The target was a PIN domain-containing protein from Streptosporangiales.

Target sequence: MGRGGHEGHEGDGGGAPPGTDGQGRRVMEGCVLDTGALIALERRGKQQYLTALLRELGREGEIIVSAGSLAEAWRGTPRQAALAMLLRRPSTQVVEITVPVAKAIGVFLGLRQDGDDLVDAHVVMLARRHHVPVITTDPSDLRALDPKLTVLQI

Starting minibinder sequence: QKISIDPDYEEVLKDLGKVLKALEKKAKKGELSKPATEFLKQKQKAYEYYKKNPSKTALFEIRAALRVLKKEL

Predicted complex (target, then binder):
Amino acid sequence: MGRGGHEGHEGDGGGAPPGTDGQGRRVMEGCVLDTGALIALERRGKQQYLTALLRELGREGEIIVSAGSLAEAWRGTPRQAALAMLLRRPSTQVVEITVPVAKAIGVFLGLRQDGDDLVDAHVVMLARRHHVPVITTDPSDLRALDPKLTVLQI
Amino acid sequence: QKISIDPDYEEVLKDLGKVLKALEKKAKKGELSKPATEFLKQKQKAYEYYKKNPSKTALFEIRAALRVLKKEL
Repeated sequence: MGRGGHEGHEGDGGGAPPGTDGQGRRVMEGCVLDTGALIALERRGKQQYLTALLRELGREGEIIVSAGSLAEAWRGTPRQAALAMLLRRPSTQVVEITVPVAKAIGVFLGLRQDGDDLVDAHVVMLARRHHVPVITTDPSDLRALDPKLTVLQI
Repeated sequence: QKISIDPDYEEVLKDLGKVLKALEKKAKKGELSKPATEFLKQKQKAYEYYKKNPSKTALFEIRAALRVLKKEL
């Protein structure tokens, strides 16, 4: 199996991220947006809060979206202009559910007694792989899959 | 796990409390939009949780909330 990972906990000292008040604290770089967060962009207040939260996380961080979350959220209506703009940002990565990804999701779900939600599983797996929080409107289901998951609620 | 809570947490939380009180007055006068009022109510509920549960993620949420809420003052 791969040995490419190193712990992000040591050696990544150093710089204060943009948007800190001169504190020398680490920033959680990037995030995963789940289905609820994508839908929430249709509401101006939620869009404003998400934008503020992304700023606090660091402007250089990737925005990671499961293709499954996109499928659940996208309807192609004019009310989704903010979502369309987010998807066009260079920092946004939509992760396809290819055959290897689908198999990985299946293995992940097989380790769960009640894990039938493939999209939530993919979201949790992406957050784990990238060591980033999930931004969500409702943490409950994600926490059921992974009680230790770092979440930010919008 | 022994990650220290940001030393600014108490001050940022106190600032949130002050902003929430000021905006509650504006909301009672009908001076906030419906979306701003909904967000205010959400963060009024969250304020009690933040008091009991300091964390790095709570700090990010509070700071982001302050950016949004202060525009309404």

All structures were computed rather than measured, as was every verdict on whether a change strengthened, weakened or preserved binding.

## Variant 1: E61R

The E61R variant was predicted to bind far less strongly than the starting design, our first template. Glu61, on binder helix 3, had hydrogen-bonded to the backbone of target Gln153 and, through its own backbone, to target Tyr49. Arginine kept both bonds and lay against target Leu152 and Gln153, but the binder shifted and its Lys43 lost a hydrogen bond to Tyr49. A positive charge may have been unwelcome so near that lysine.

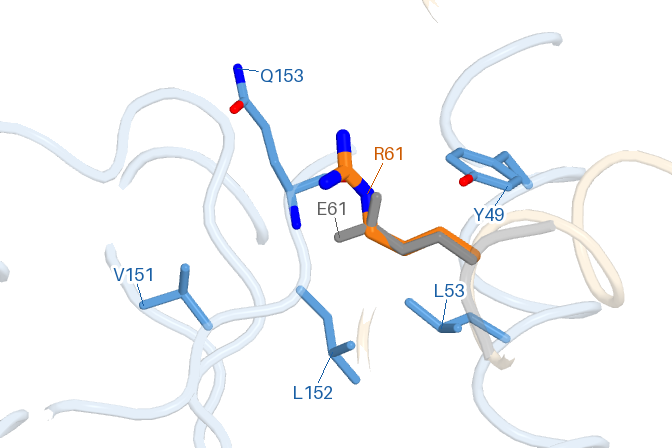
E61R with target Tyr49, Leu152 and Gln153, showing the old side chain in gray, the new one in orange and target residues in blue. Here and below, any dashes link polar atoms that lie close in one sampled model; a bond that most other predictions lack is treated as absent in the text.

## Variant 2: A64V

For A64V, the prediction was a large setback. Ala64, also on helix 3, sat against Tyr49, Ala52 and Leu53 of a target helix. Valine reached target Glu56 as well, but the binder moved, and its Lys43 and Glu61 lost their hydrogen bonds to Tyr49. The branched side chain was probably too bulky for such a close approach.

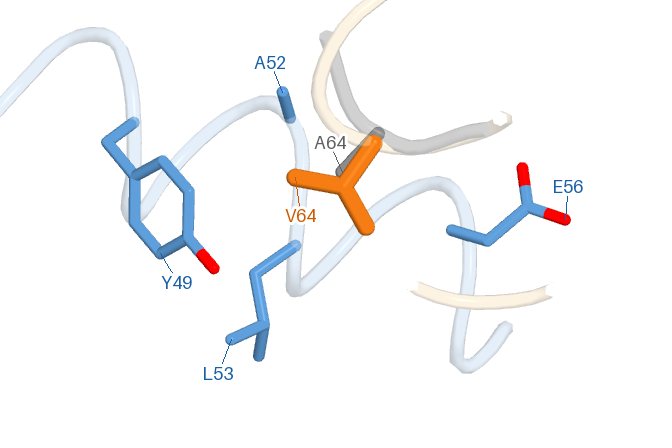
A64V with target Tyr49, Ala52, Leu53 and Glu56.

## Variant 3: Y50F, K56M and R63E

With Y50F, K56M and R63E, the computed call was sharply reduced binding. In the template, binder Tyr50 had grazed target Tyr49, Lys56 had hydrogen-bonded to the backbone of target Arg26, and Arg63 had rested on target Glu56, near target Arg25. The variant could not be placed reliably. Losing the lysine's bond or bringing an acid beside Glu56 might have hurt, but the effects were inseparable.

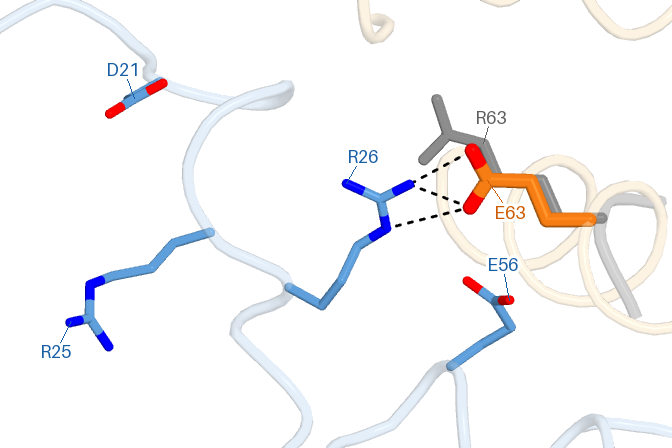
R63E with target Arg25, Arg26 and Glu56.

## Variant 4: K43R

The K43R variant was expected to bind about as strongly as the template. On binder helix 2, arginine leaned on target Tyr49 and hydrogen-bonded to it just as lysine had, despite a shift in pose. Either long, basic side chain apparently served, and lysine stayed.

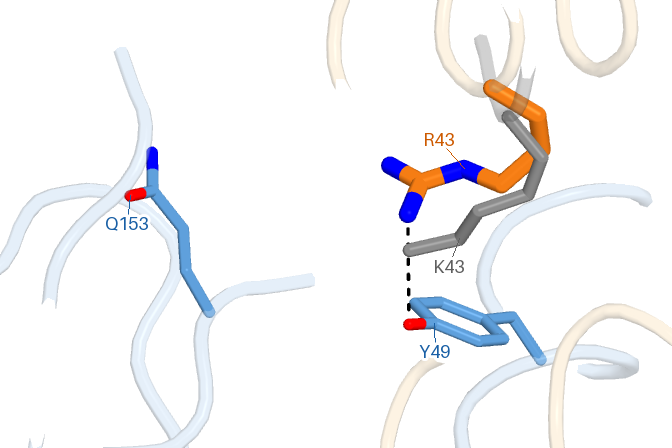
K43R with target Tyr49 and Gln153.

## Variant 5: P35D and F60Q

Together, P35D and F60Q amounted to a predicted improvement. Pro35, on binder helix 2, had made no lasting contact, whereas aspartate formed a salt bridge with target Arg43. On helix 3, Phe60 had lain against target Met28 and Glu56; glutamine gave up Met28 but hydrogen-bonded to the Glu56 backbone as the binder repositioned. Either substitution could have brought the gain, and both entered the template.

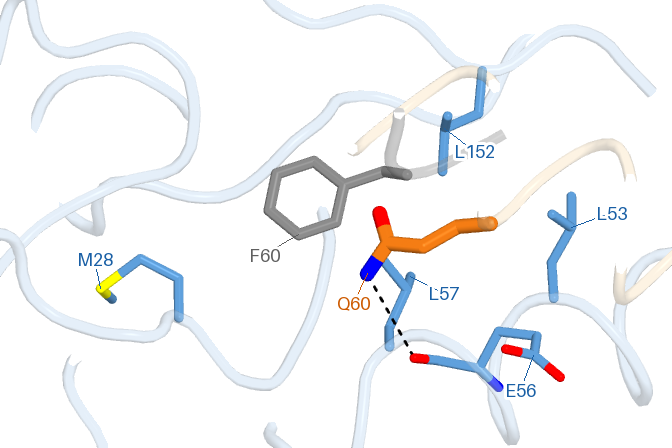
F60Q with target Met28, Glu56 and Leu152.

## Variant 6: Q60I

Next came Q60I, which was computed to enhance binding. Isoleucine abandoned glutamine's contacts with target Glu56 and settled against Leu152 on a target strand, suggesting that a nonpolar contact was worth more here than the hydrogen bond. As the pose adjusted, binder Gln42 gained a hydrogen bond to target Lys46, while binder Asp35 lost its salt bridge. This became the template.

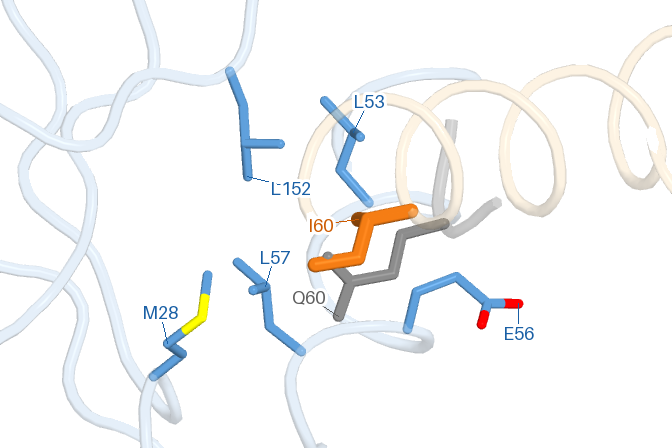
Q60I with target Leu53, Glu56 and Leu152.

## Variant 7: K21A, Q42E and E61R

The variant carrying K21A, Q42E and E61R probably bound far less strongly, according to the modelling. Position 21, on binder helix 1, had no stable target contact with either residue. Glu42 only brushed target Lys46, to which glutamine had hydrogen-bonded. Arg61 lost the bond to target Gln153, binder Ile60 left target Leu152, and binder Lys43 again lost its bond to target Tyr49. Given its earlier showing alone, E61R was the main suspect.

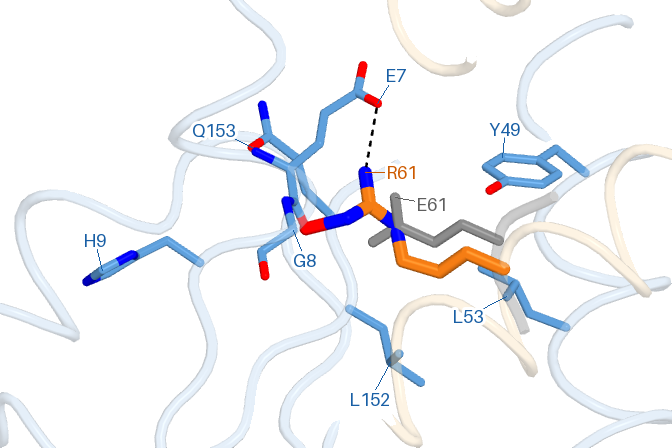
E61R with target Tyr49, Leu152 and Gln153.

## Variant 8: E38L

E38L came out as a roughly neutral change in predicted binding. Glu38, on binder helix 2, had formed a salt bridge with Arg43 in a target loop, while leucine found no regular partner and the pose shifted. That ion pair seemed dispensable, as solvent-exposed ones often are. The template kept Glu38.

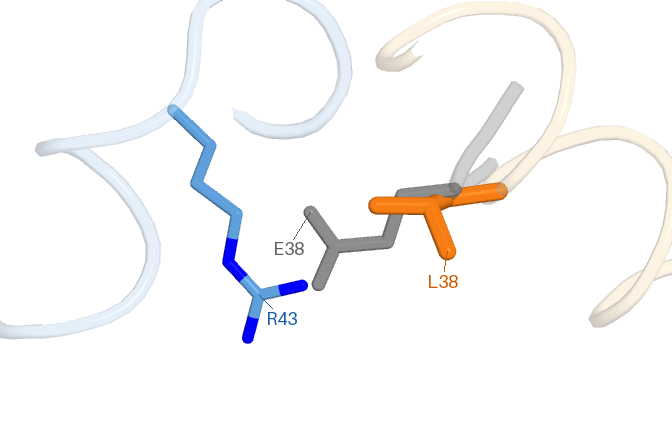
E38L with target Arg43.

## Variant 9: K21A, A36M and Q42E

The computed call on K21A, A36M and Q42E was enhanced binding. Ala21 stayed clear of the target, as lysine had, and Met36 lightly touched target Gly45 and Gln48, where alanine had made no steady contact. Glu42 replaced glutamine's hydrogen bond with salt bridges to target Arg43 and Lys46. In the shifted pose, binder Asp35 met target Arg44 and hydrogen-bonded to the Gly45 backbone, and binder Glu61 rested against target Gln153.

Matching an acid to this basic patch was a plausible source of the gain, though it was never isolated. All three substitutions entered the template, and the tolerance of K21A and Q42E here pointed further to E61R as the trouble in variant 7.

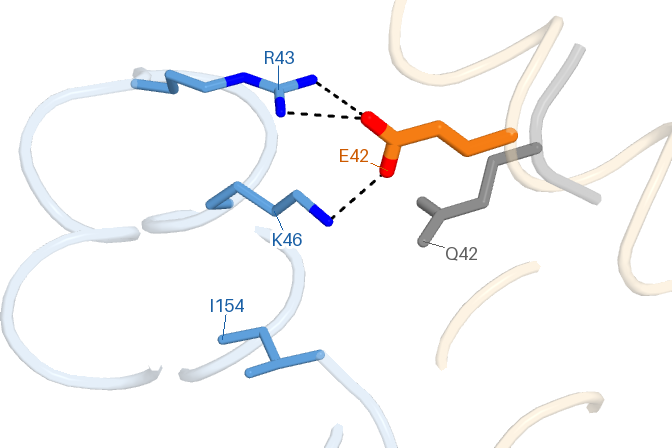
Q42E with target Arg43 and Lys46.

## Variant 10: F39Y and V68D

The F39Y and V68D variant was predicted to bind much more weakly. Binder Phe39 had lain against target Tyr49, and Val68 against target Gln48 and Tyr49. The model found no dependable placement afterwards. Both substitutions added polarity around the tyrosine ring, and burying an aspartate would be especially costly, but neither was tried alone.

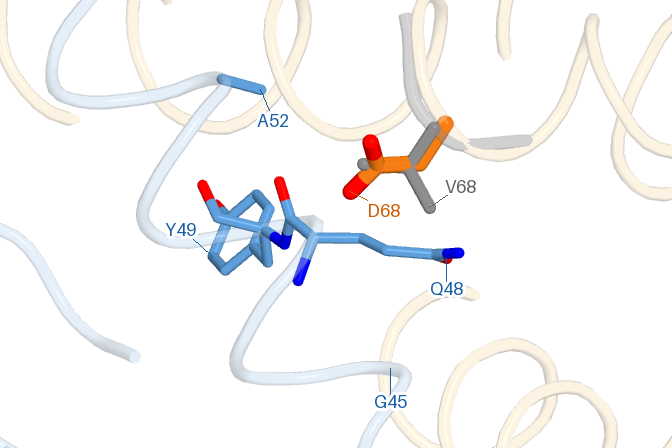
V68D laid onto the template's pose, with target Gln48, Tyr49 and Ala52.

## Variant 11: R63K

For R63K, the prediction was essentially no change. Lysine rested against target Glu56 as arginine had, preserving a long, positive side chain beside an acid. Nothing suggested a need for arginine in particular, though the template retained it.

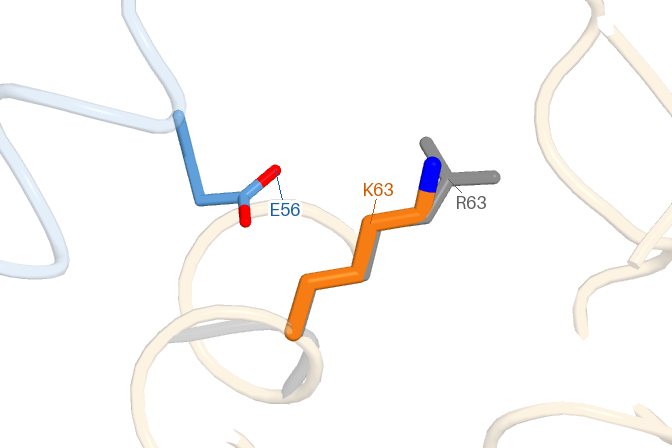
R63K with target Glu56, the old binder laid onto the new pose.

## Variant 12: D35E, R63M and R67H

D35E, R63M and R67H together were computed to reduce binding. Glu35 hydrogen-bonded to the backbone of target Arg44 instead of Gly45, and Met63 kept arginine's contact with target Glu56. On binder helix 3, Arg67 had lain against target Ala52 and Arg55 and formed a salt bridge with Glu56. Histidine kept Ala52 and hydrogen-bonded to Arg55, removing a like-charge pairing, but lost the bridge. Binder Glu42 also lost its bridge to target Arg43. Taking both positive charges away from Glu56 may have contributed, though no single substitution could be blamed.

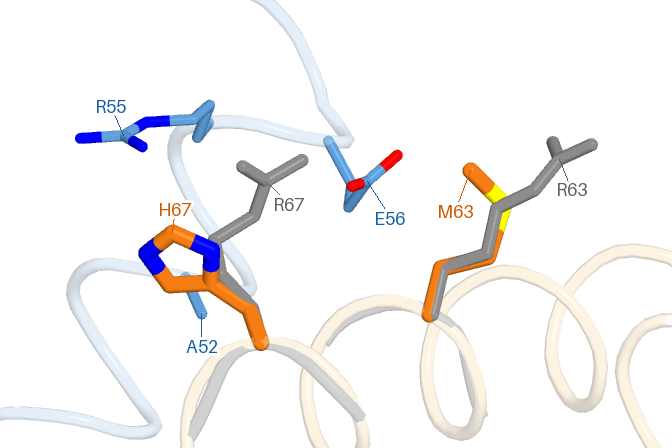
R67H and R63M with target Ala52, Arg55 and Glu56, the old binder laid onto the new pose.

## Variant 13: A64I

The A64I variant was expected to bind far less strongly. Isoleucine touched target Tyr49, Ala52 and Leu53, as alanine had, yet binder helix 2 suffered: Asp35, Glu42 and Lys43 lost polar links to target Gly45, Arg43 and Tyr49, respectively. As with valine, extra bulk probably kept the binder from seating properly.

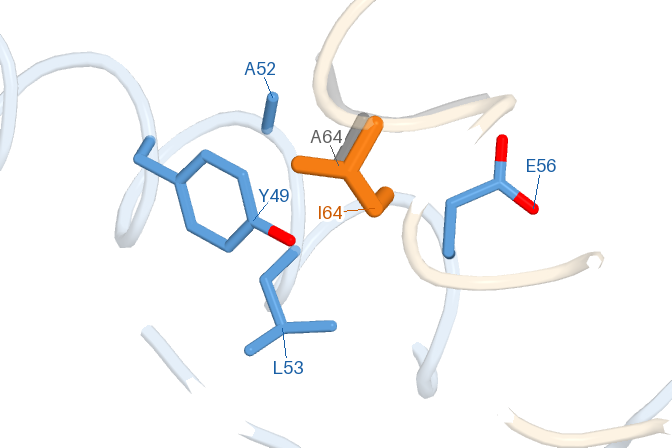
A64I with target Tyr49, Ala52, Leu53 and Glu56.

## Variant 14: E61K

E61K amounted to a large predicted setback. Lysine kept the contact with target Leu152 but lost glutamate's hydrogen bonds to target Tyr49 and Gln153. The binder shifted, breaking its links from Glu42 to target Arg43 and from Lys43 to Tyr49. With arginine faring similarly, this site appeared to reject long, positive side chains.

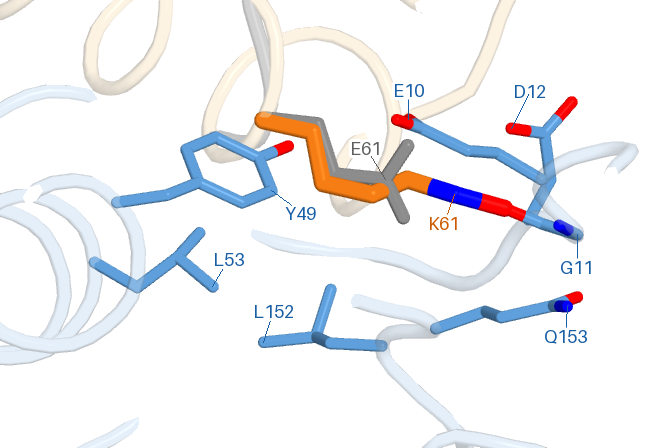
E61K with target Tyr49, Leu152 and Gln153, the old binder laid onto the new pose.

## Variant 15: F39Y, R63P and A64F

For F39Y, R63P and A64F, the computed call was greatly reduced binding, and no trustworthy pose emerged. The substitutions added a hydroxyl to the ring contacting target Tyr49, put a helix-breaking proline opposite target Glu56, and placed a large ring in alanine's snug site. The last fitted the pattern at position 64, but any could have contributed.

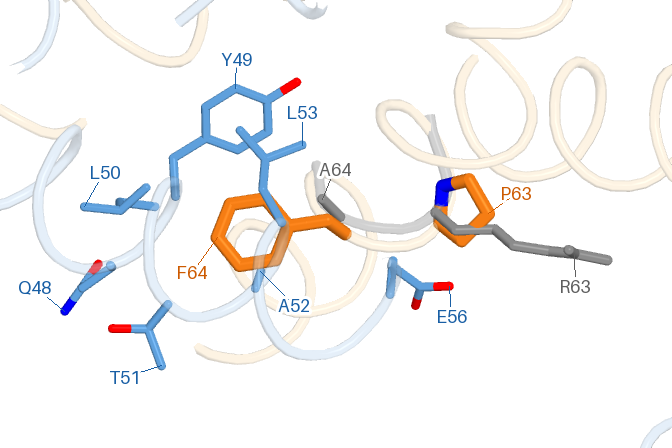
A64F and R63P laid onto the template's pose, with target Tyr49, Ala52, Leu53 and Glu56.

## Variant 16: M36I and K43Q

The M36I and K43Q variant was predicted to bind about as strongly as the template. Ile36 skimmed target Gln48, much as methionine had. Gln43 only grazed target Tyr49, giving up lysine's hydrogen bond, and binder Asp35 lost its bond to target Gly45. The lysine's bond therefore looked dispensable, and its loss in earlier variants was probably more a symptom of poor seating than the cause. Neither substitution was kept.

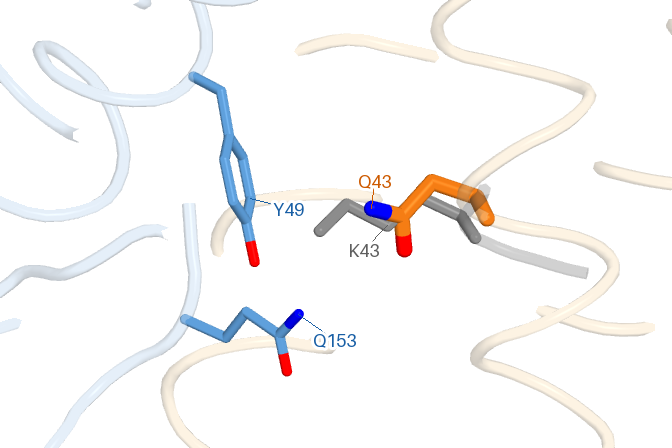
K43Q with target Tyr49 and Gln153.

## What the target wanted

The best design was variant 9, carrying K21A, P35D, A36M, Q42E and F60I. It had a confidently modelled interface and was predicted to bind far better than the start.

Final sequence: QKISIDPDYEEVLKDLGKVLAALEKKAKKGELSKDMTEFLKEKQKAYEYYKKNPSKTALIEIRAALRVLKKEL

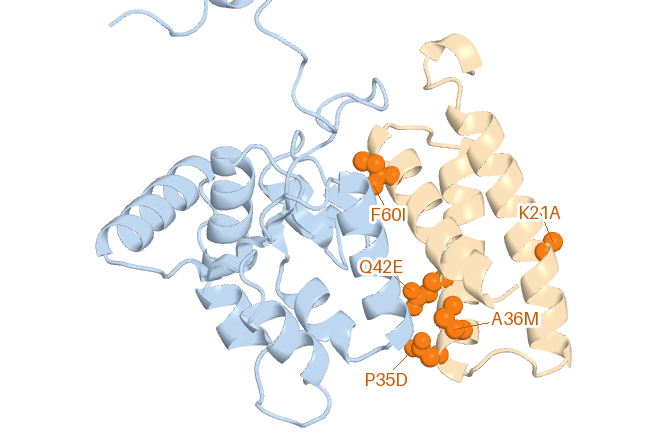
The final complex, with the target pale blue, the binder pale orange and side chains differing from the start as orange spheres.

The predictions favored a close fit around target Tyr49, with a small alanine at binder position 64 and glutamate at 61, which also reached target Gln153. Nonpolar Phe39 and Val68 flanked that tyrosine, though they were changed only in combinations. Isoleucine at 60 suited target Leu152, alongside binder Thr57.

Around this core, the better-ranked designs matched charges: binder Glu42 faced target Arg43 and Lys46, Asp35 sat by target Arg44 and Gly45, and Arg63 and Arg67 faced target Glu56. Binder positions 36, 38 and 43 tolerated the changes tried, and 63 accepted lysine. The predictions argued most clearly against bulk at 64 and positive charge at 61, and more tentatively against added polarity at 39 and 68 or stripping the basic residues opposite Glu56.